# Editing a minibinder against ZapA

The target is the cell division protein ZapA from Alphaproteobacteria, or possibly one domain of it.

Target sequence: MPEINIDIGGRTFQVACQTGEEHFLQTAARLLDNEASVLAEQIGRMPETRMLLMAGLMLADKTAGLEEDLRAAEDRLDKLNGELERLKSAPPEKVEVPVVPSSVTDTLAELAARSEALAETLEAKRA

Starting binder, 63 residues: GGLDRQERDLEAAIRRIPPDHPRFRDLEQALLLVRYMKRRVAAPPGERAERFGEAMVATFLSL

The site is mostly helical. The binder's second and third helices cover a hydrophobic surface that includes target Ile43, Met54, Leu57 and Met58, bordered by the polar target residues Gln42, Arg50 and Asp61.

All structures and binding effects here are computed rather than measured, so they may be mistaken. Each mutant is made from and compared with the reference, the best design so far, which is initially the starting binder. Edits are always to the binder.

## Leu32 to Arg and Phe60 to Trp

Leu32, in helix 2, rests on target Ile43. Phe60, in helix 3, contacts target Ile43, Met46, Arg50 and Met54, with a backbone hydrogen bond to Arg50. What happens when they become Arg and Trp, respectively?

Prediction: Binding is essentially unchanged, and the reference stays. Both new side chains keep the old packing partners, although the backbone bond is lost. Arginine's long hydrocarbon stem may stand in for leucine.

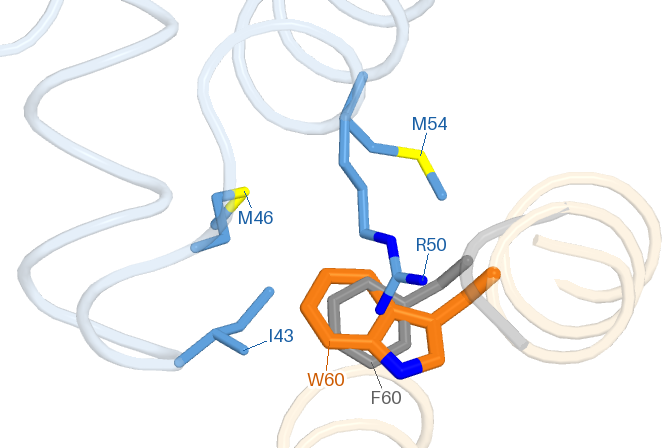
Phe60 to Trp, with the old side chain gray, the new one orange, and target Ile43, Met46, Arg50 and Met54 blue. Dashes in these pictures mark polar contacts in a single prediction; the text follows the consensus of the predictions, so the two can differ.

## Glu47 to Pro and Phe60 to Trp

Glu47, in helix 3, has no stable contact with the target. Does proline there, together with Trp in Phe60's place against target Met46 and Met54, make a difference?

Prediction: The calculation has no real preference, so neither edit is kept. Pro47 also stays clear of the target, Trp60 packs where Phe did, and binder Thr59 loses contact with target Met54.

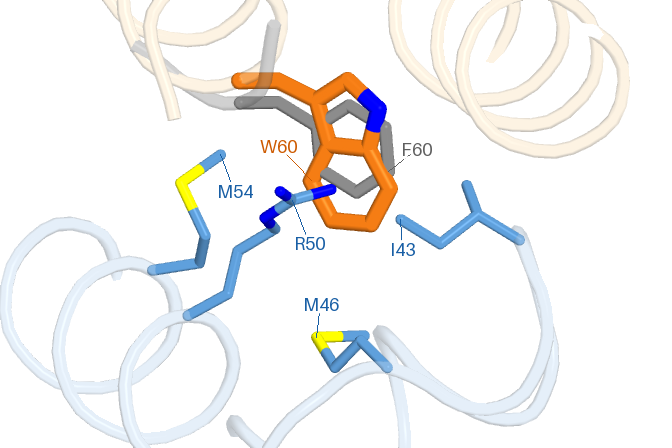
Phe60 to Trp among target Ile43, Met46, Arg50 and Met54.

## Val34 to Ala and Phe60 to Trp

Val34, in helix 2, makes no lasting target contact. How does the binder fare when it shrinks to Ala and Phe60 again becomes Trp?

Prediction: This mutant performs about like the reference in silico and is set aside. Ala34 gains no contact, and binder Thr59 again leaves target Met54. The target surface around position 60 seems to accept either aromatic ring.

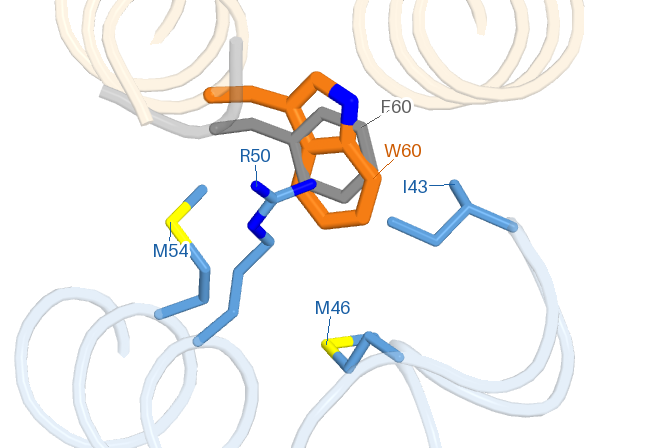
Phe60 to Trp beside target Ile43, Met46, Arg50 and Met54.

## Asp26 to Ser and Leu63 to Val

Asp26, in helix 2, forms a salt bridge with target Arg50. Leu63, at the binder's tail, lies against target Arg50 and Leu53 and makes a backbone hydrogen bond to Arg50. What do the smaller Ser26 and Val63 do?

Prediction: The predicted effect is neutral, and the reference stands. Val63 preserves leucine's contacts, Ser26 only grazes Arg50, and binder Met37 loses touch with target Met58. The salt bridge may be worth little, perhaps because water competes for both charges.

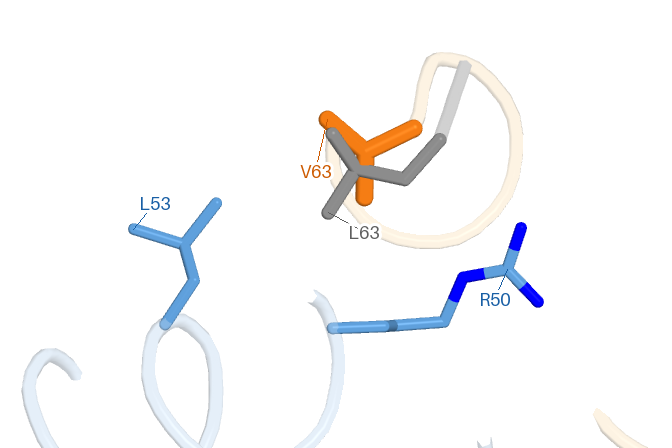
Leu63 to Val with target Arg50 and Leu53.

## Ala30 to Gly and Phe60 to Trp

Ala30, in helix 2, does not consistently touch the target, while Phe60 sits among target Ile43, Met46, Arg50 and Met54. What follows from Gly30 with Trp60?

Prediction: The mutant is predicted to bind more tightly and becomes the reference, carrying both edits forward. Gly30 makes no stable contact, Trp60 keeps phenylalanine's packing partners, and binder Thr59 loses target Met54. Binder Arg23 no longer sits near the like charge of target Arg50, but that also happens in neutral mutants, so the contacts do not explain the gain. Glycine might help the helices settle around the larger ring, though neither edit is tested alone.

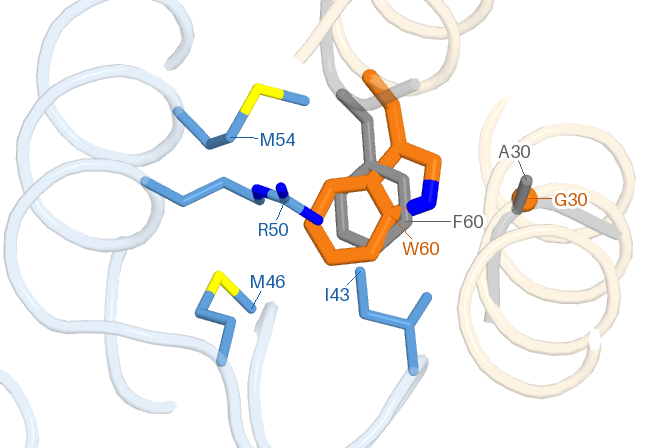
Phe60 to Trp and Ala30 to Gly, with target Ile43, Met46, Arg50 and Met54.

## Arg25 to Asp and Tyr36 to Val

In helix 2 of the reference, Arg25 hydrogen-bonds to the backbone of target Arg45, and Tyr36 lies across target Val38, Gln42 and Met58. What is the effect of Asp25 with Val36?

Prediction: The pair is strongly disfavored by the calculation and is dropped. No reliable bound arrangement emerges. Valine probably cannot span the surface that tyrosine covers, and aspartate's side chain cannot donate arginine's hydrogen bond; either loss could be responsible.

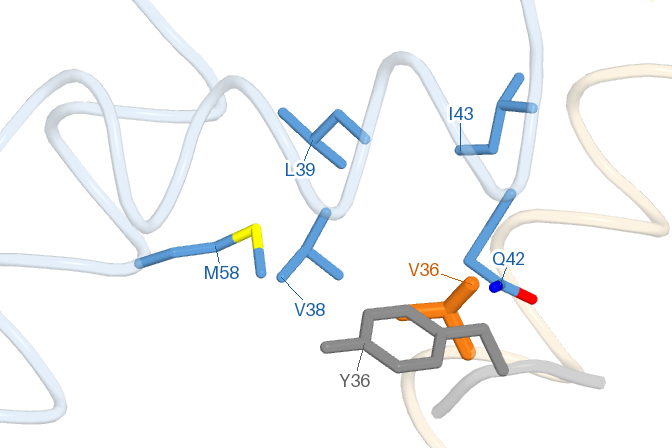
Tyr36 to Val with target Val38, Leu39, Gln42, Ile43 and Met58.

## Gln29 to Ala and Leu32 to Ile

Gln29, in helix 2, hydrogen-bonds to the backbone of target Ile43 and Arg45, and Leu32 leans on that same Ile43. How does a mutant with Ala29 and Ile32 compare?

Prediction: It underperforms badly in silico and is discarded, with its placement on the target uncertain. Alanine has no amide to bond with the target backbone, and β-branched isoleucine may suit the helix less well. Their effects cannot be separated here.

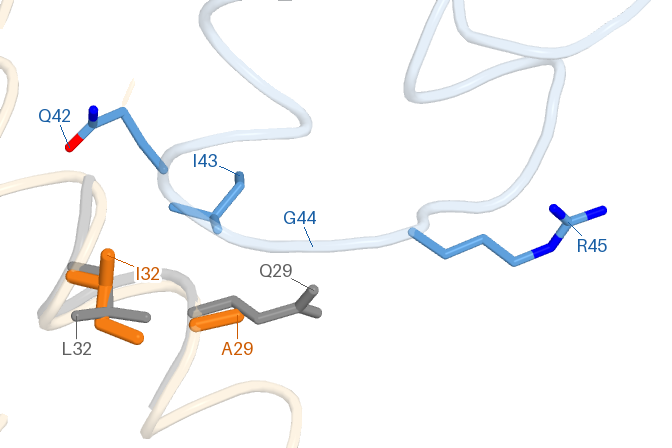
Gln29 to Ala and Leu32 to Ile near target Gln42, Ile43, Gly44 and Arg45.

## Ala43 to Arg and Gly46 to Ser

Binder Ala43, in helix 2, and Gly46, in the following loop, have no persistent target contacts. What comes of changing them to Arg and Ser?

Prediction: The predicted effect is positive, and both edits enter the reference. Neither new residue engages the target, so contacts offer no explanation. One or both might steady the turn between helices 2 and 3.

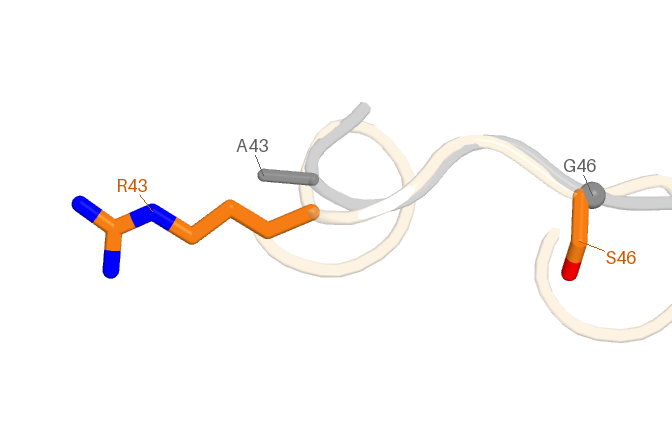
Ala43 to Arg and Gly46 to Ser, with no target residue near enough to draw.

## Arg39 to Tyr and Leu63 to Ile

Binder Arg39, in helix 2, hydrogen-bonds to target Gln42, and Leu63 touches target Arg50 and Leu53. What happens with Tyr39 and Ile63?

Prediction: This mutant is predicted to bind far more weakly and is not kept. Its complex cannot be modelled with confidence. Since position 63 tolerates valine, the rigid tyrosine ring is the likelier cause, although that edit is not isolated.

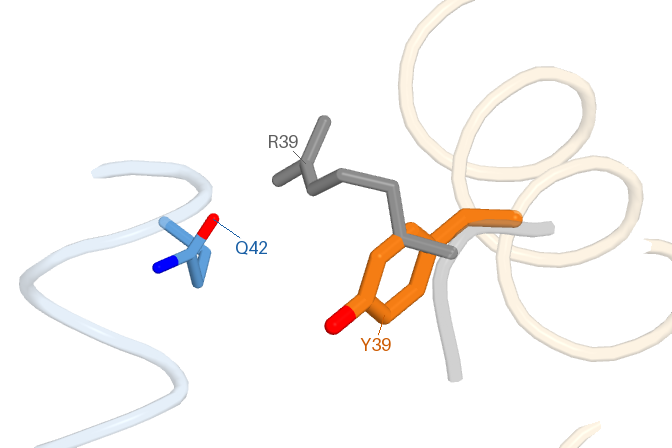
Arg39 to Tyr beside target Gln42, with the mutant laid onto the reference's pose.

## Met56 to Trp

Met56, in helix 3, nestles against target Met54, Leu57 and Met58. How does tryptophan fare in its place?

Prediction: The calculation heavily disfavors it, so Met56 stays. No dependable binding position is found. A flexible methionine can mould itself to this hydrophobic patch, whereas a bulky indole probably holds the surfaces apart.

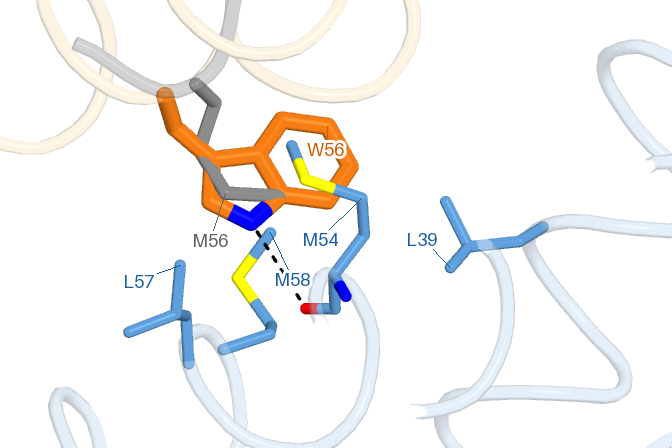
Met56 to Trp with target Leu39, Met54, Leu57 and Met58.

## Leu32 to Arg

Leu32 still contacts target Ile43. What does arginine do here as the only edit?

Prediction: Computed binding hardly moves, and leucine is retained. Arg32 also lies against Ile43, consistent with its stem providing the contact while its charged tip reaches water.

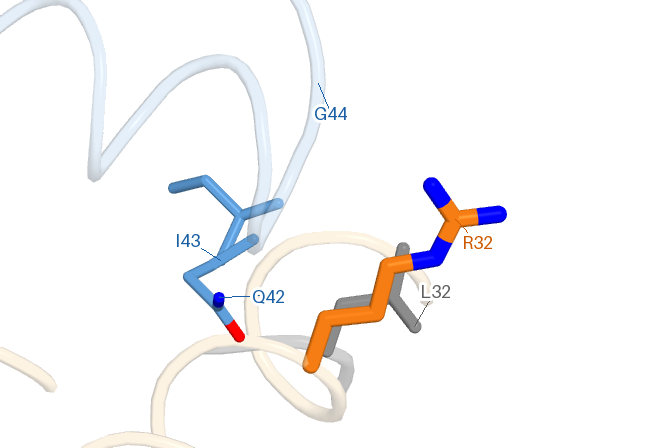
Leu32 to Arg near target Gln42, Ile43 and Gly44.

## Gln29 to Gly

Gln29 bonds to the backbone of target Ile43 and Arg45, where a target helix gives way to a loop. What if it becomes glycine?

Prediction: The predicted effect is negative, and Gln29 remains. Gly29 only brushes Ile43, and the hydrogen bonds are gone. Their loss is a likely cause that also fits the earlier Ala29 mutant, though glycine may loosen the helix too.

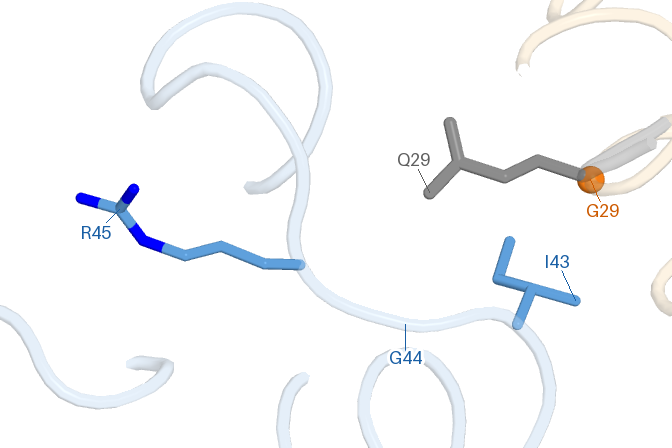
Gln29 to Gly with target Ile43, Gly44 and Arg45.

## Leu63 to Ala

Leu63 contacts target Arg50 and Leu53, with a backbone hydrogen bond to the former. How does trimming it to alanine affect the design?

Prediction: The mutant roughly matches the reference in silico and is not adopted. Ala63 still touches Arg50 but gives up Leu53 and the hydrogen bond, suggesting that these contacts at the chain's end contribute little.

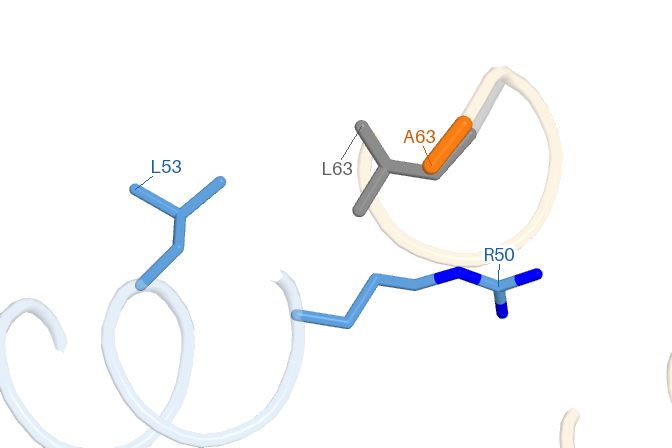
Leu63 to Ala beside target Arg50 and Leu53.

## Asp26 to Met and Arg39 to Lys

Asp26 pairs with target Arg50, and Arg39 bonds to target Gln42. What results from Met26 with Lys39?

Prediction: No appreciable change is computed, so the reference holds. Met26 makes only glancing contact with Arg50, and Lys39 has no regular partner. Both polar interactions appear dispensable, so the lost Gln42 bond alone is unlikely to explain the Tyr39 mutant.

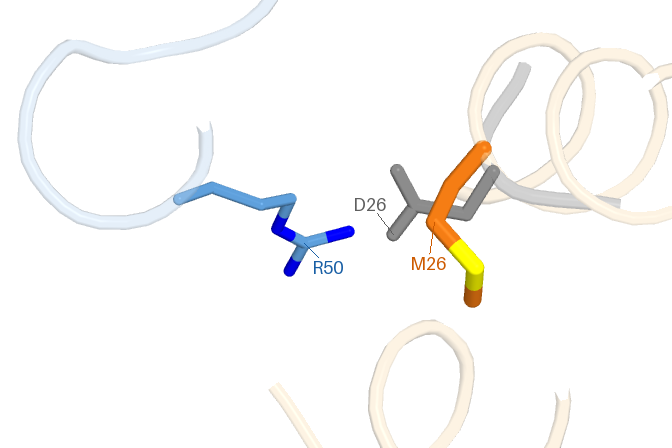
Asp26 to Met next to target Arg50.

## Leu32 to Met and Leu33 to Phe

These neighboring leucines in helix 2 both press against target Ile43. How do Met32 and Phe33 compare?

Prediction: The predicted effect is strongly negative, and both leucines stay. The mutant has no well-defined position on the target. Because position 32 accepts the long, flexible arginine, crowding by the Phe33 ring seems the more plausible cause, but it is not tested separately.

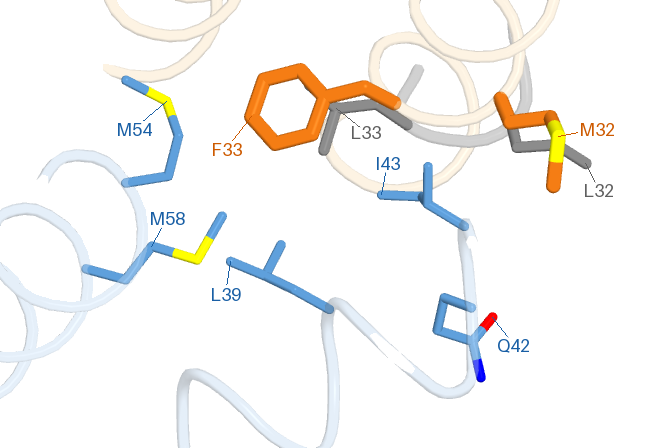
Leu33 to Phe and Leu32 to Met with target Leu39, Gln42, Ile43, Met54 and Met58.

## Met37 to Ile and Phe52 to Lys

Met37, in helix 2, touches target Met58, while Phe52, in helix 3, covers target Leu57, Met58 and Asp61. What do Ile37 and Lys52 bring?

Prediction: The mutant underperforms by a wide margin in silico and is dropped. It yields no trustworthy complex. Lysine could in principle pair with Asp61, but it probably puts a charge against hydrophobic Leu57 and Met58. Ile37 may also disturb the packing.

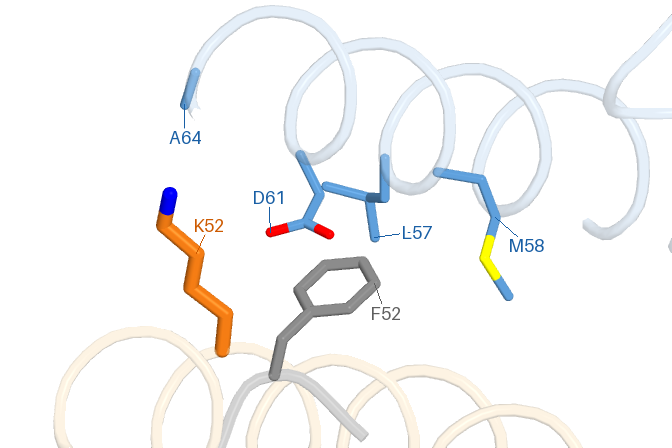
Phe52 to Lys with target Leu57, Met58, Asp61 and Ala64.

## Pro44 to Asn

Binder Pro44 lies in the loop between helices 2 and 3, without a stable target contact. What does asparagine do there?

Prediction: The mutant is predicted to bind much more tightly and becomes the reference. Asn44 has no stable target contact either, so direct interactions do not account for the gain. Releasing proline's backbone constraint may let the loop position the two helices more favorably.

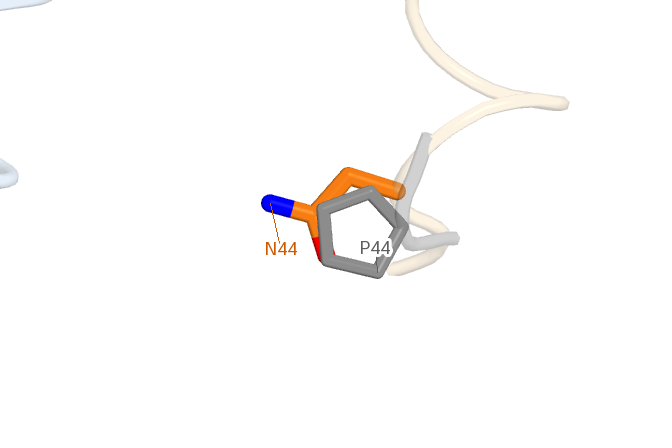
Pro44 to Asn, with no target residue close enough to show.

## Phe52 to Trp

Phe52 rests on target Leu57, Met58 and Asp61. What is the effect of the larger tryptophan?

Prediction: The edit is disfavored by the calculation and is not kept. Trp52 still reaches Leu57 and Asp61 but loses Met58, suggesting that phenylalanine's shape fits this patch better.

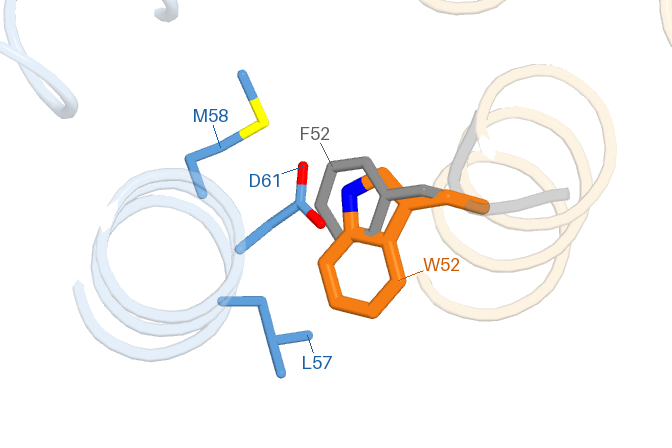
Phe52 to Trp with target Leu57, Met58 and Asp61.

## The final design

The best design overall carries Ala30 to Gly, Ala43 to Arg, Pro44 to Asn, Gly46 to Ser and Phe60 to Trp. It far outperforms the starting binder in silico, and its interface is modelled with confidence.

Final sequence: GGLDRQERDLEAAIRRIPPDHPRFRDLEQGLLLVRYMKRRVARNPSERAERFGEAMVATWLSL

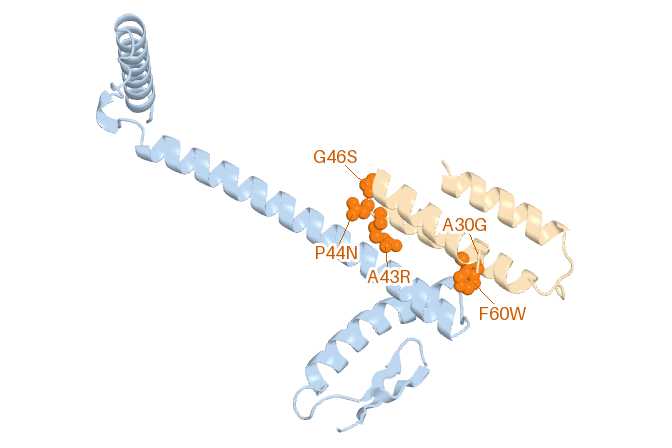
The whole final complex, with the target pale blue, the binder pale orange, and side chains that differ from the start as orange spheres.

## What ZapA wants from a binder

The predictions favor closely fitted hydrophobic side chains over target Ile43, Met54, Leu57 and Met58. Single edits support a flexible Met at binder position 56, Phe at 52 and, beside this core, Gln at 29 to bond with the target backbone. Paired edits suggest, less firmly, keeping Leu33, Tyr36 and Met37. Position 60 accepts Phe or Trp, with Trp favored in combination with Gly30.

The edges look more forgiving: binder position 26 tolerates Ser or Met, 32 tolerates Arg, 39 Lys, and 63 Val or Ala. Away from the interface, the calculation favors Asn over Pro at 44, and Arg43 together with Ser46.

The predictions argue against Trp at 52 or 56 and against removing the amide at 29. More tentatively, they disfavor a charge at 52, a small side chain at 36, and aromatic rings at 33 or 39.